# Designing a Nanobody for a Mixed Surface on a UPF0033 Domain

How does a binder hold a surface that is greasy in one spot and charged in the next? Our target is a UPF0033 domain-containing protein from a Rickettsiales bacterium, and the site combines a helix, neighbouring strands and two loop residues.

Target sequence: MKSFNFIGLKCHLPVLKANKILKNDQENKIFEFLCDDATAPTDFQNLAKNLNNISIEIIDKKGFYKILVKKD

Starting nanobody: EVQLVESGGGLVQPGGSLRLSCAASGFPLRLSLVAWFRQAPGKEREGVSGILPLLGETYYADSVKGRFTISSDNAKNTVYLQMNSLRPEDTAVYYCARQRYYKPRWDTESNYDYWGKGTLVTVSS

Numbering runs sequentially along each chain. Everything here about structure or binding is computed; nothing has been measured.

On the target, I56 and I58 offer grease, Q45 and N46 are polar, K49 and K70 are positive, and E57 and D72 are negative. The binder starts with L31 in CDR1 against I58, and L52, L54 and L55 in CDR2 along the helix. Its E57 pairs with the target's K49, and its R100 with the target's E57. In CDR3, Y101 and Y102 cover the strand and helix, flanked by K103 and P104. Each mutant below is compared with the current best design, the template.

## 1. L52->I

The first substitution is L52->I in CDR2, and the modelled interface deteriorates sharply. In the template, L52 rests against the target's Q45. In the mutant the binder can't be placed with confidence, so no new contact can be read. Isoleucine is equally greasy but branches differently, so shape may matter here, though one contact hardly explains so large a drop. The template stays.

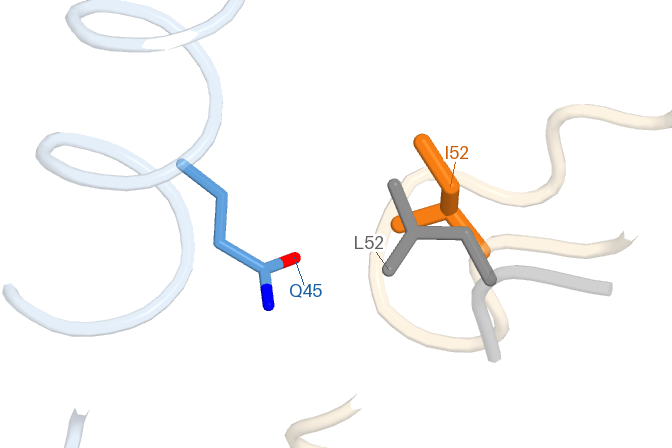
L52->I, with the old side chain in gray, the new one in orange and the target's Q45 in blue. These views use one predicted model apiece and draw its polar contacts as dashes; some don't hold up in repeat predictions, and the text doesn't count them.

## 2. L33->A

With L33->A, in CDR1, the modelled interface improves. Neither side chain has a steady contact with the target, so the effect must be indirect. Elsewhere, L55 gains T42, the binder's E57 now also lies along K49, and Y101 reaches L68, while L52 loses Q45. Perhaps the smaller alanine lets the neighbouring loops settle differently, but the contacts can't prove it. This mutant becomes the template.

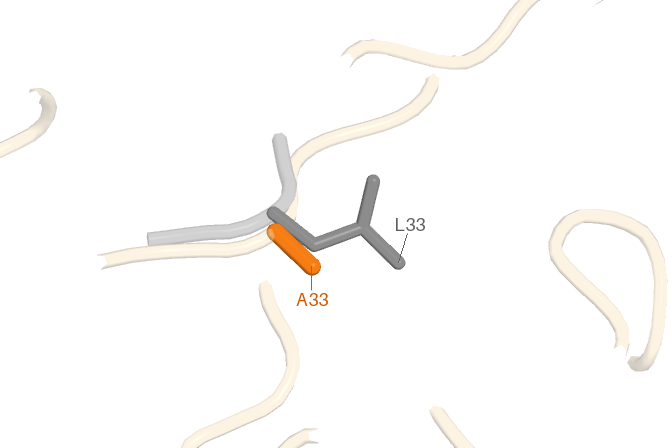
L33->A, where no target residue is close enough to be drawn.

## 3. P104->N

Next comes P104->N, late in CDR3, and the modelled interface deteriorates sharply. The template's proline sits against K49 and N52 of the target. With asparagine, the model finds no dependable placement. A likely reason is that asparagine is polar and lacks proline's rigid ring. The template is unchanged.

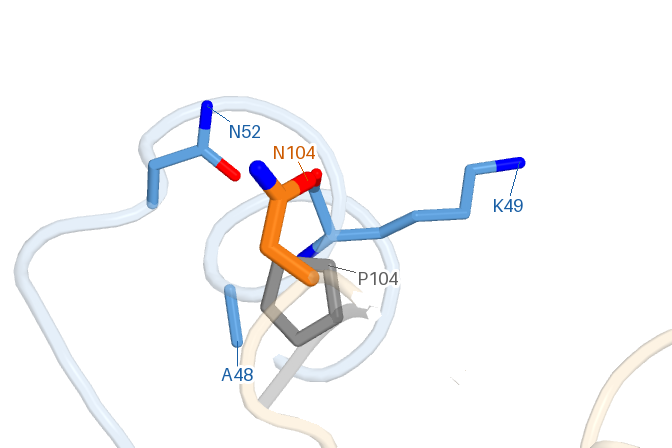
P104->N laid onto the earlier design's pose, with the target's A48, K49 and N52.

## 4. P104->R

The same position now takes a long, charged side chain, P104->R, and the modelled interface deteriorates, though less severely than with asparagine. R104 still touches K49 and N52 and even adds a hydrogen bond to N52. Meanwhile Y101 loses L68. An extra hydrogen bond evidently doesn't guarantee a gain; placing a positive side chain beside K49 may carry a cost. We keep the template.

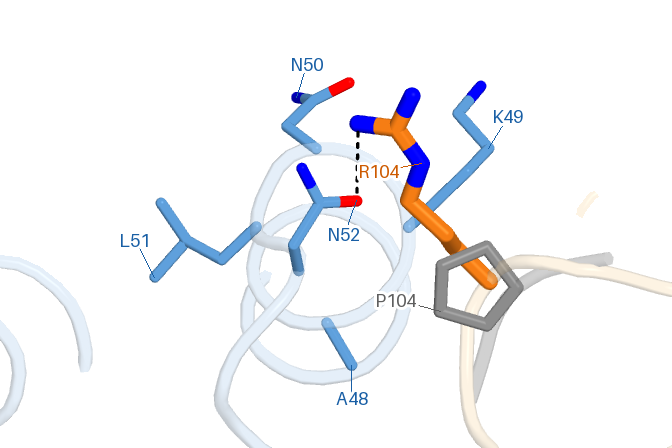
P104->R, with the target's A48, K49, N50, L51 and N52.

## 5. L31->V

In CDR1, L31->V makes the modelled interface deteriorate sharply. L31 covers the target's I58, a greasy side chain meeting another. Valine is greasy too, but it is one carbon shorter, and the model no longer settles on a trustworthy pose. The lost reach is a plausible cause. The template carries on as before.

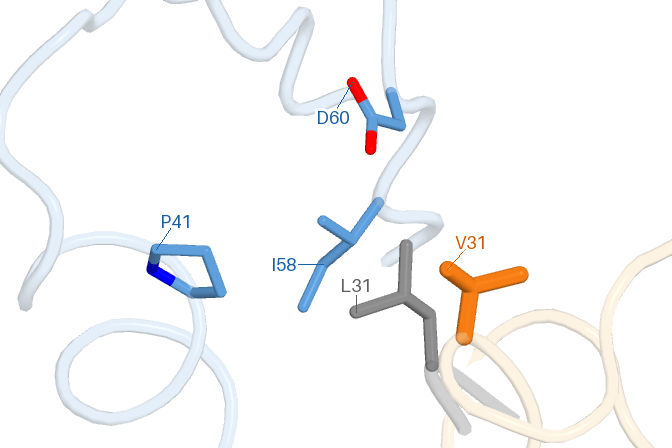
L31->V laid onto the earlier design's pose, with the target's P41, I58 and D60.

## 6. Y101->F

The substitution Y101->F, in CDR3, removes a single hydroxyl, and the modelled interface improves. Before and after, the ring lies against the same five target residues: S55, I56, E57, L68 and K70. With no contact gained or lost, the likeliest reading is that the hydroxyl earned nothing here and was costly to bury. F101 enters the template.

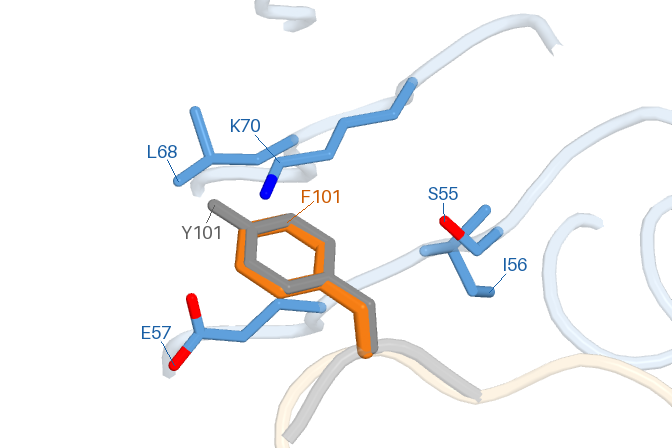
Y101->F, with the target's S55, I56, E57, L68 and K70.

## 7. L31->K

Back in CDR1, L31->K leads the modelled interface to deteriorate sharply. The leucine's partner is still I58. Lysine has length to spare, but it brings a positive charge to a greasy contact, and confidence in the pose is lost. That mismatch is the simplest inference. The template stands.

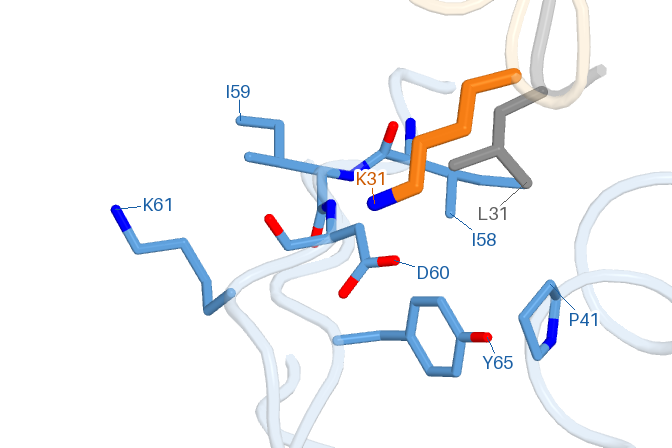
L31->K laid onto the earlier design's pose, with the target's P41, I58, I59, D60, K61 and Y65.

## 8. Y102->R

For Y102->R, in CDR3, the modelled interface again deteriorates sharply. Y102 covers Q45, A48, K49 and I56, and its backbone hydrogen-bonds with the backbone of I56. R102 keeps that backbone bond, along with A48 and K49, but its side chain gives up Q45 and I56. Elsewhere P104 loses K49, while the backbone of L31 gains a hydrogen bond to Q45. Replacing an aromatic ring with a positive charge beside K49 probably hurts, and the backbone bond doesn't make up for it. This mutant is set aside.

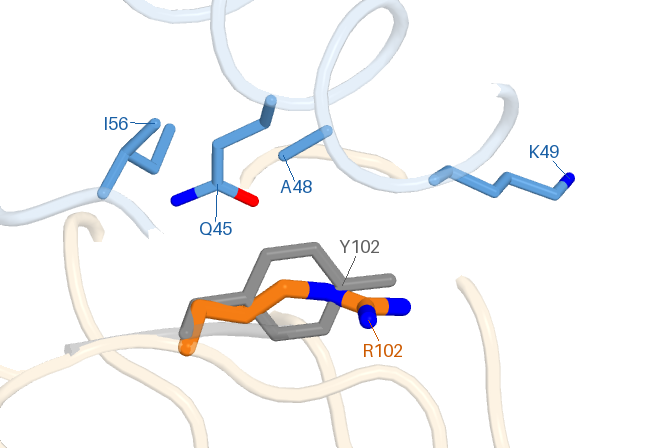
Y102->R, with the target's Q45, A48, K49 and I56.

## 9. L55->T

Moving to CDR2, L55->T makes the modelled interface deteriorate. The template's leucine spreads over T42, Q45, N46 and K49. The threonine keeps only faint contact with T42 and Q45. It is smaller and more polar, so lost greasy coverage is a reasonable explanation. L55 remains in the template.

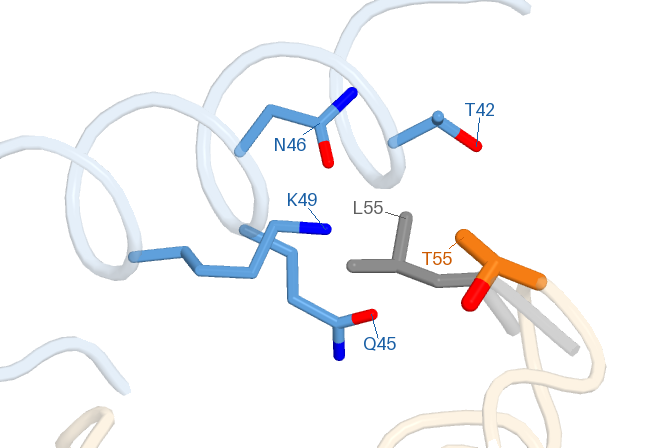
L55->T, with the target's T42, Q45, N46 and K49.

## 10. Y59->F

At the edge of CDR2, Y59->F also sees the modelled interface deteriorate. Y59 only grazes the target's K49, and F59 has no steady contact at all. Just the hydroxyl is gone, the same change made at 101, yet the result runs the other way. The lost contact is too slight to account for this with confidence. The template is kept.

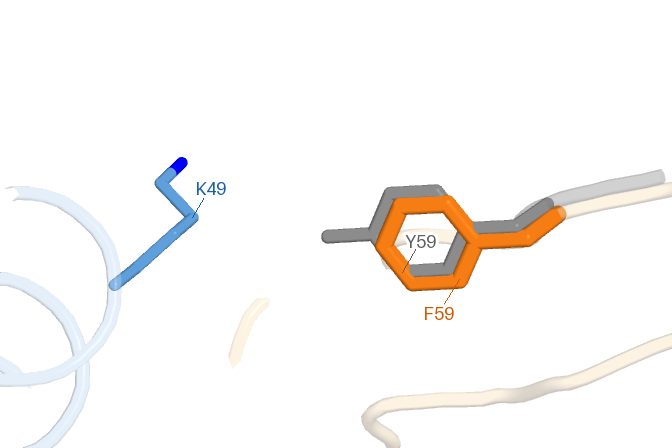
Y59->F, with the target's K49.

## 11. F101->S

Here F101->S strips the ring from the middle of CDR3, and the modelled interface deteriorates sharply. F101 covers S55, I56, E57, L68 and K70. S101 makes only weak contact with the first three and none with L68 or K70. A small polar side chain can't fill the space of an aromatic one, which probably explains the size of the loss. F101 stays.

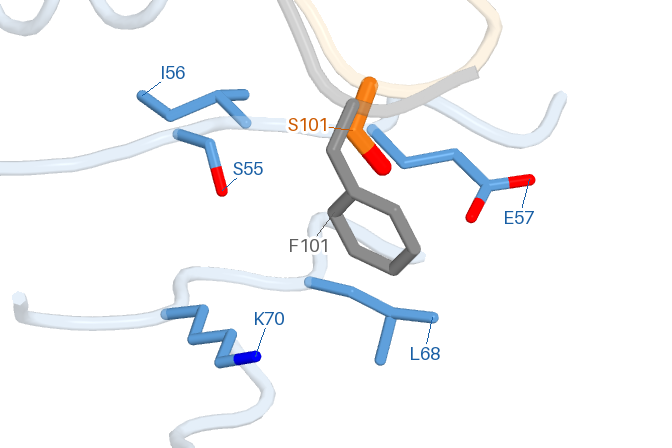
F101->S, with the target's S55, I56, E57, L68 and K70.

## 12. R100->E

With R100->E, a charge is reversed in CDR3, and the modelled interface deteriorates. The template's R100 forms a salt bridge with the target's E57 and lies against it. E100 leaves two negative charges close together. Attraction turned to repulsion is the natural inference. The template doesn't change.

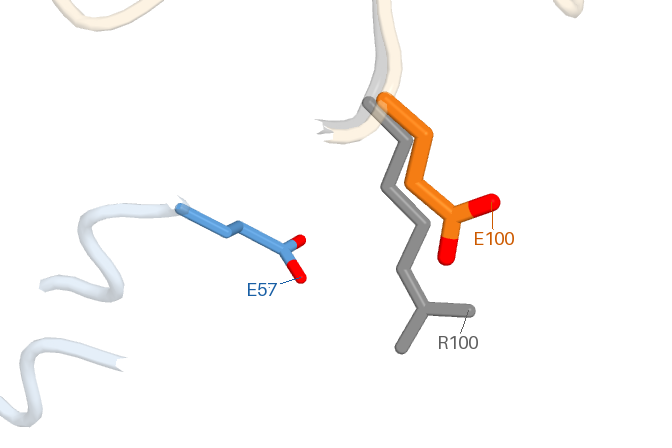
R100->E, with the target's E57.

## 13. F101->E

F101->E puts an acid where the ring was, and the modelled interface deteriorates sharply. The phenylalanine's five contacts can't be compared one by one, because the mutant has no reliable pose. Glutamate lacks the aromatic surface, and K70 nearby evidently doesn't compensate for that. The template holds.

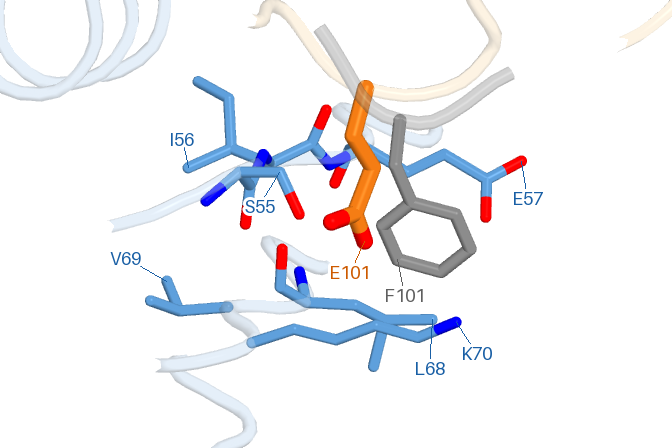
F101->E laid onto the earlier design's pose, with the target's S55, I56, E57, L68, V69 and K70.

## 14. Y59->V

A second substitution at the CDR2 edge, Y59->V, makes the modelled interface deteriorate too. The tyrosine's light touch on K49 disappears, as it did with phenylalanine. Both mutants lack the hydroxyl, but so marginal a contact leaves the cause open. Y59 is retained.

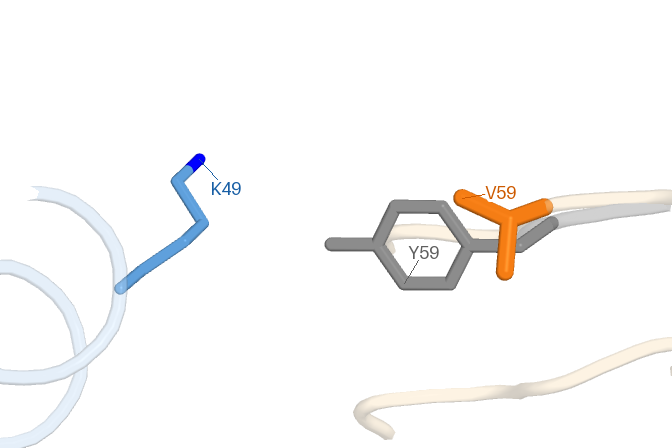
Y59->V, with the target's K49.

## 15. L55->H

L55->H offers the helix a polar ring, and the modelled interface deteriorates. H55 still meets T42 and Q45 and gains a hydrogen bond to Q45, but it loses N46 and K49. The binder's E57 also stops lying along K49. As with threonine, a more polar side chain covers less of the helix, and the new bond doesn't appear to repay that. The leucine stays in the template.

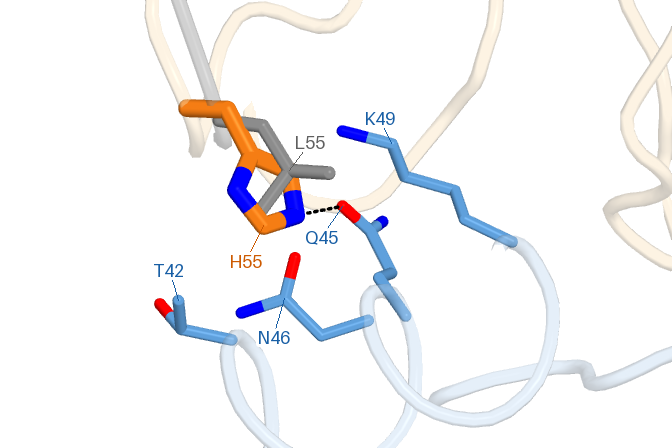
L55->H, with the target's T42, Q45, N46 and K49.

## 16. K103->R

In CDR3, K103->R swaps one positive side chain for another, and the modelled interface improves. K103 touches only S55. R103 keeps S55 and adds a salt bridge with the target's D72. Arginine's larger charged group may be better suited to engaging both. R103 joins the template.

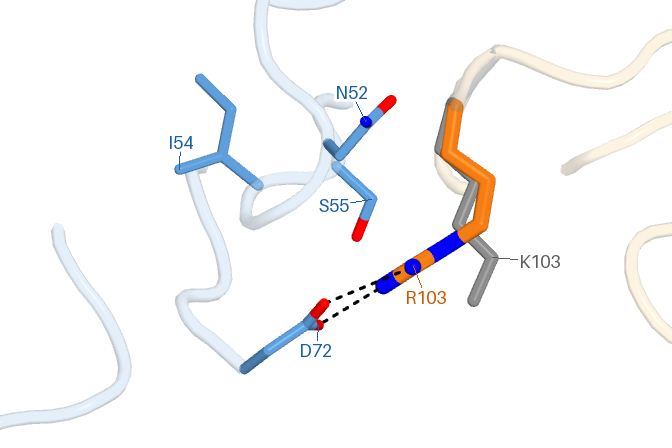
K103->R, with the target's N52, I54, S55 and D72.

## 17. F101->V

F101->V keeps the position greasy but removes the ring, and the modelled interface deteriorates sharply. The whole pose shifts: V101 now meets P41, I58, D60 and Y65 instead of the phenylalanine's five partners, and L54 loses T42. Grease alone seems insufficient; the broad aromatic surface is probably what holds this region in register. The template is untouched.

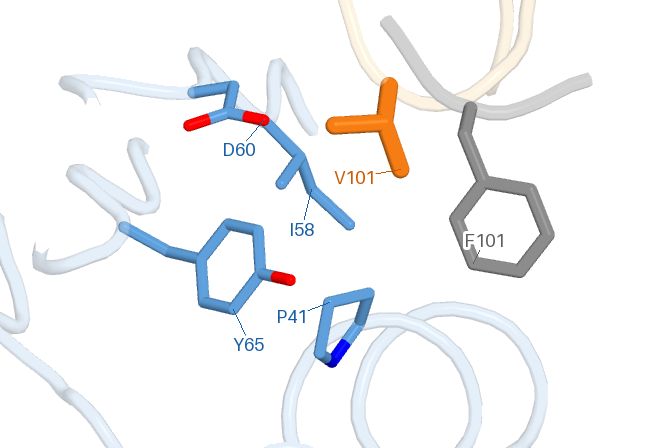
F101->V, with the old binder laid onto the new pose and the target's P41, I58, D60 and Y65.

## 18. L31->I

Finally L31->I, in CDR1, leaves the modelled interface about level with the template. I31 covers I58 just as L31 does. Isoleucine has as many carbons as leucine, which may be why it is tolerated where the smaller valine was not, although valine was tried in an earlier template. With no clear gain, L31 is kept.

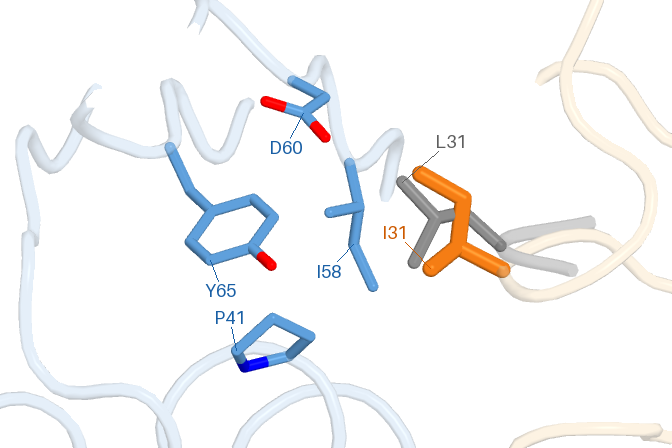
L31->I, with the target's P41, I58, D60 and Y65.

## What this target wants

The best design is the K103->R mutant, which also carries L33->A and Y101->F. Its modelled interface is far better than the starting one.

Final nanobody: EVQLVESGGGLVQPGGSLRLSCAASGFPLRLSAVAWFRQAPGKEREGVSGILPLLGETYYADSVKGRFTISSDNAKNTVYLQMNSLRPEDTAVYYCARQRFYRPRWDTESNYDYWGKGTLVTVSS

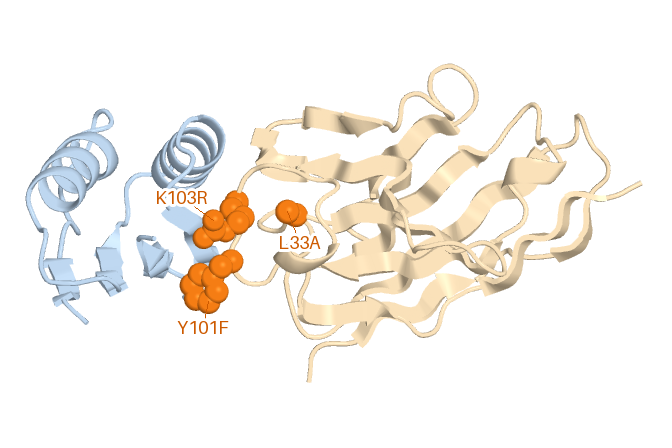
The whole final complex, with the target in pale blue, the binder in pale orange and the side chains that differ from the start as orange spheres.

The predictions favor a greasy, aromatic centre ringed by matched charges. Position 101 wants phenylalanine: tyrosine is somewhat worse, while serine, glutamate and valine all fail badly. Position 102 favors tyrosine over arginine, the only alternative tried.

Around that centre, position 31 wants a greasy side chain of leucine's size against I58, and 55 wants leucine along the helix rather than something more polar. Proline suits 104 better than asparagine or arginine.

Charge should answer charge: arginine at 100 for the target's E57, and arginine at 103 for D72. The binder's E57 pairs with K49 in the same way, but it was never varied, and neither was L54.

Some lessons stay tentative. Alanine at 33 helps without touching the target, tyrosine at 59 is favored for reasons the contacts don't show, and leucine at 52 was tested only in the starting design. What to avoid is clearer: polar or charged replacements on the greasy contacts, like charges face to face, and trading broad coverage for a single new hydrogen bond.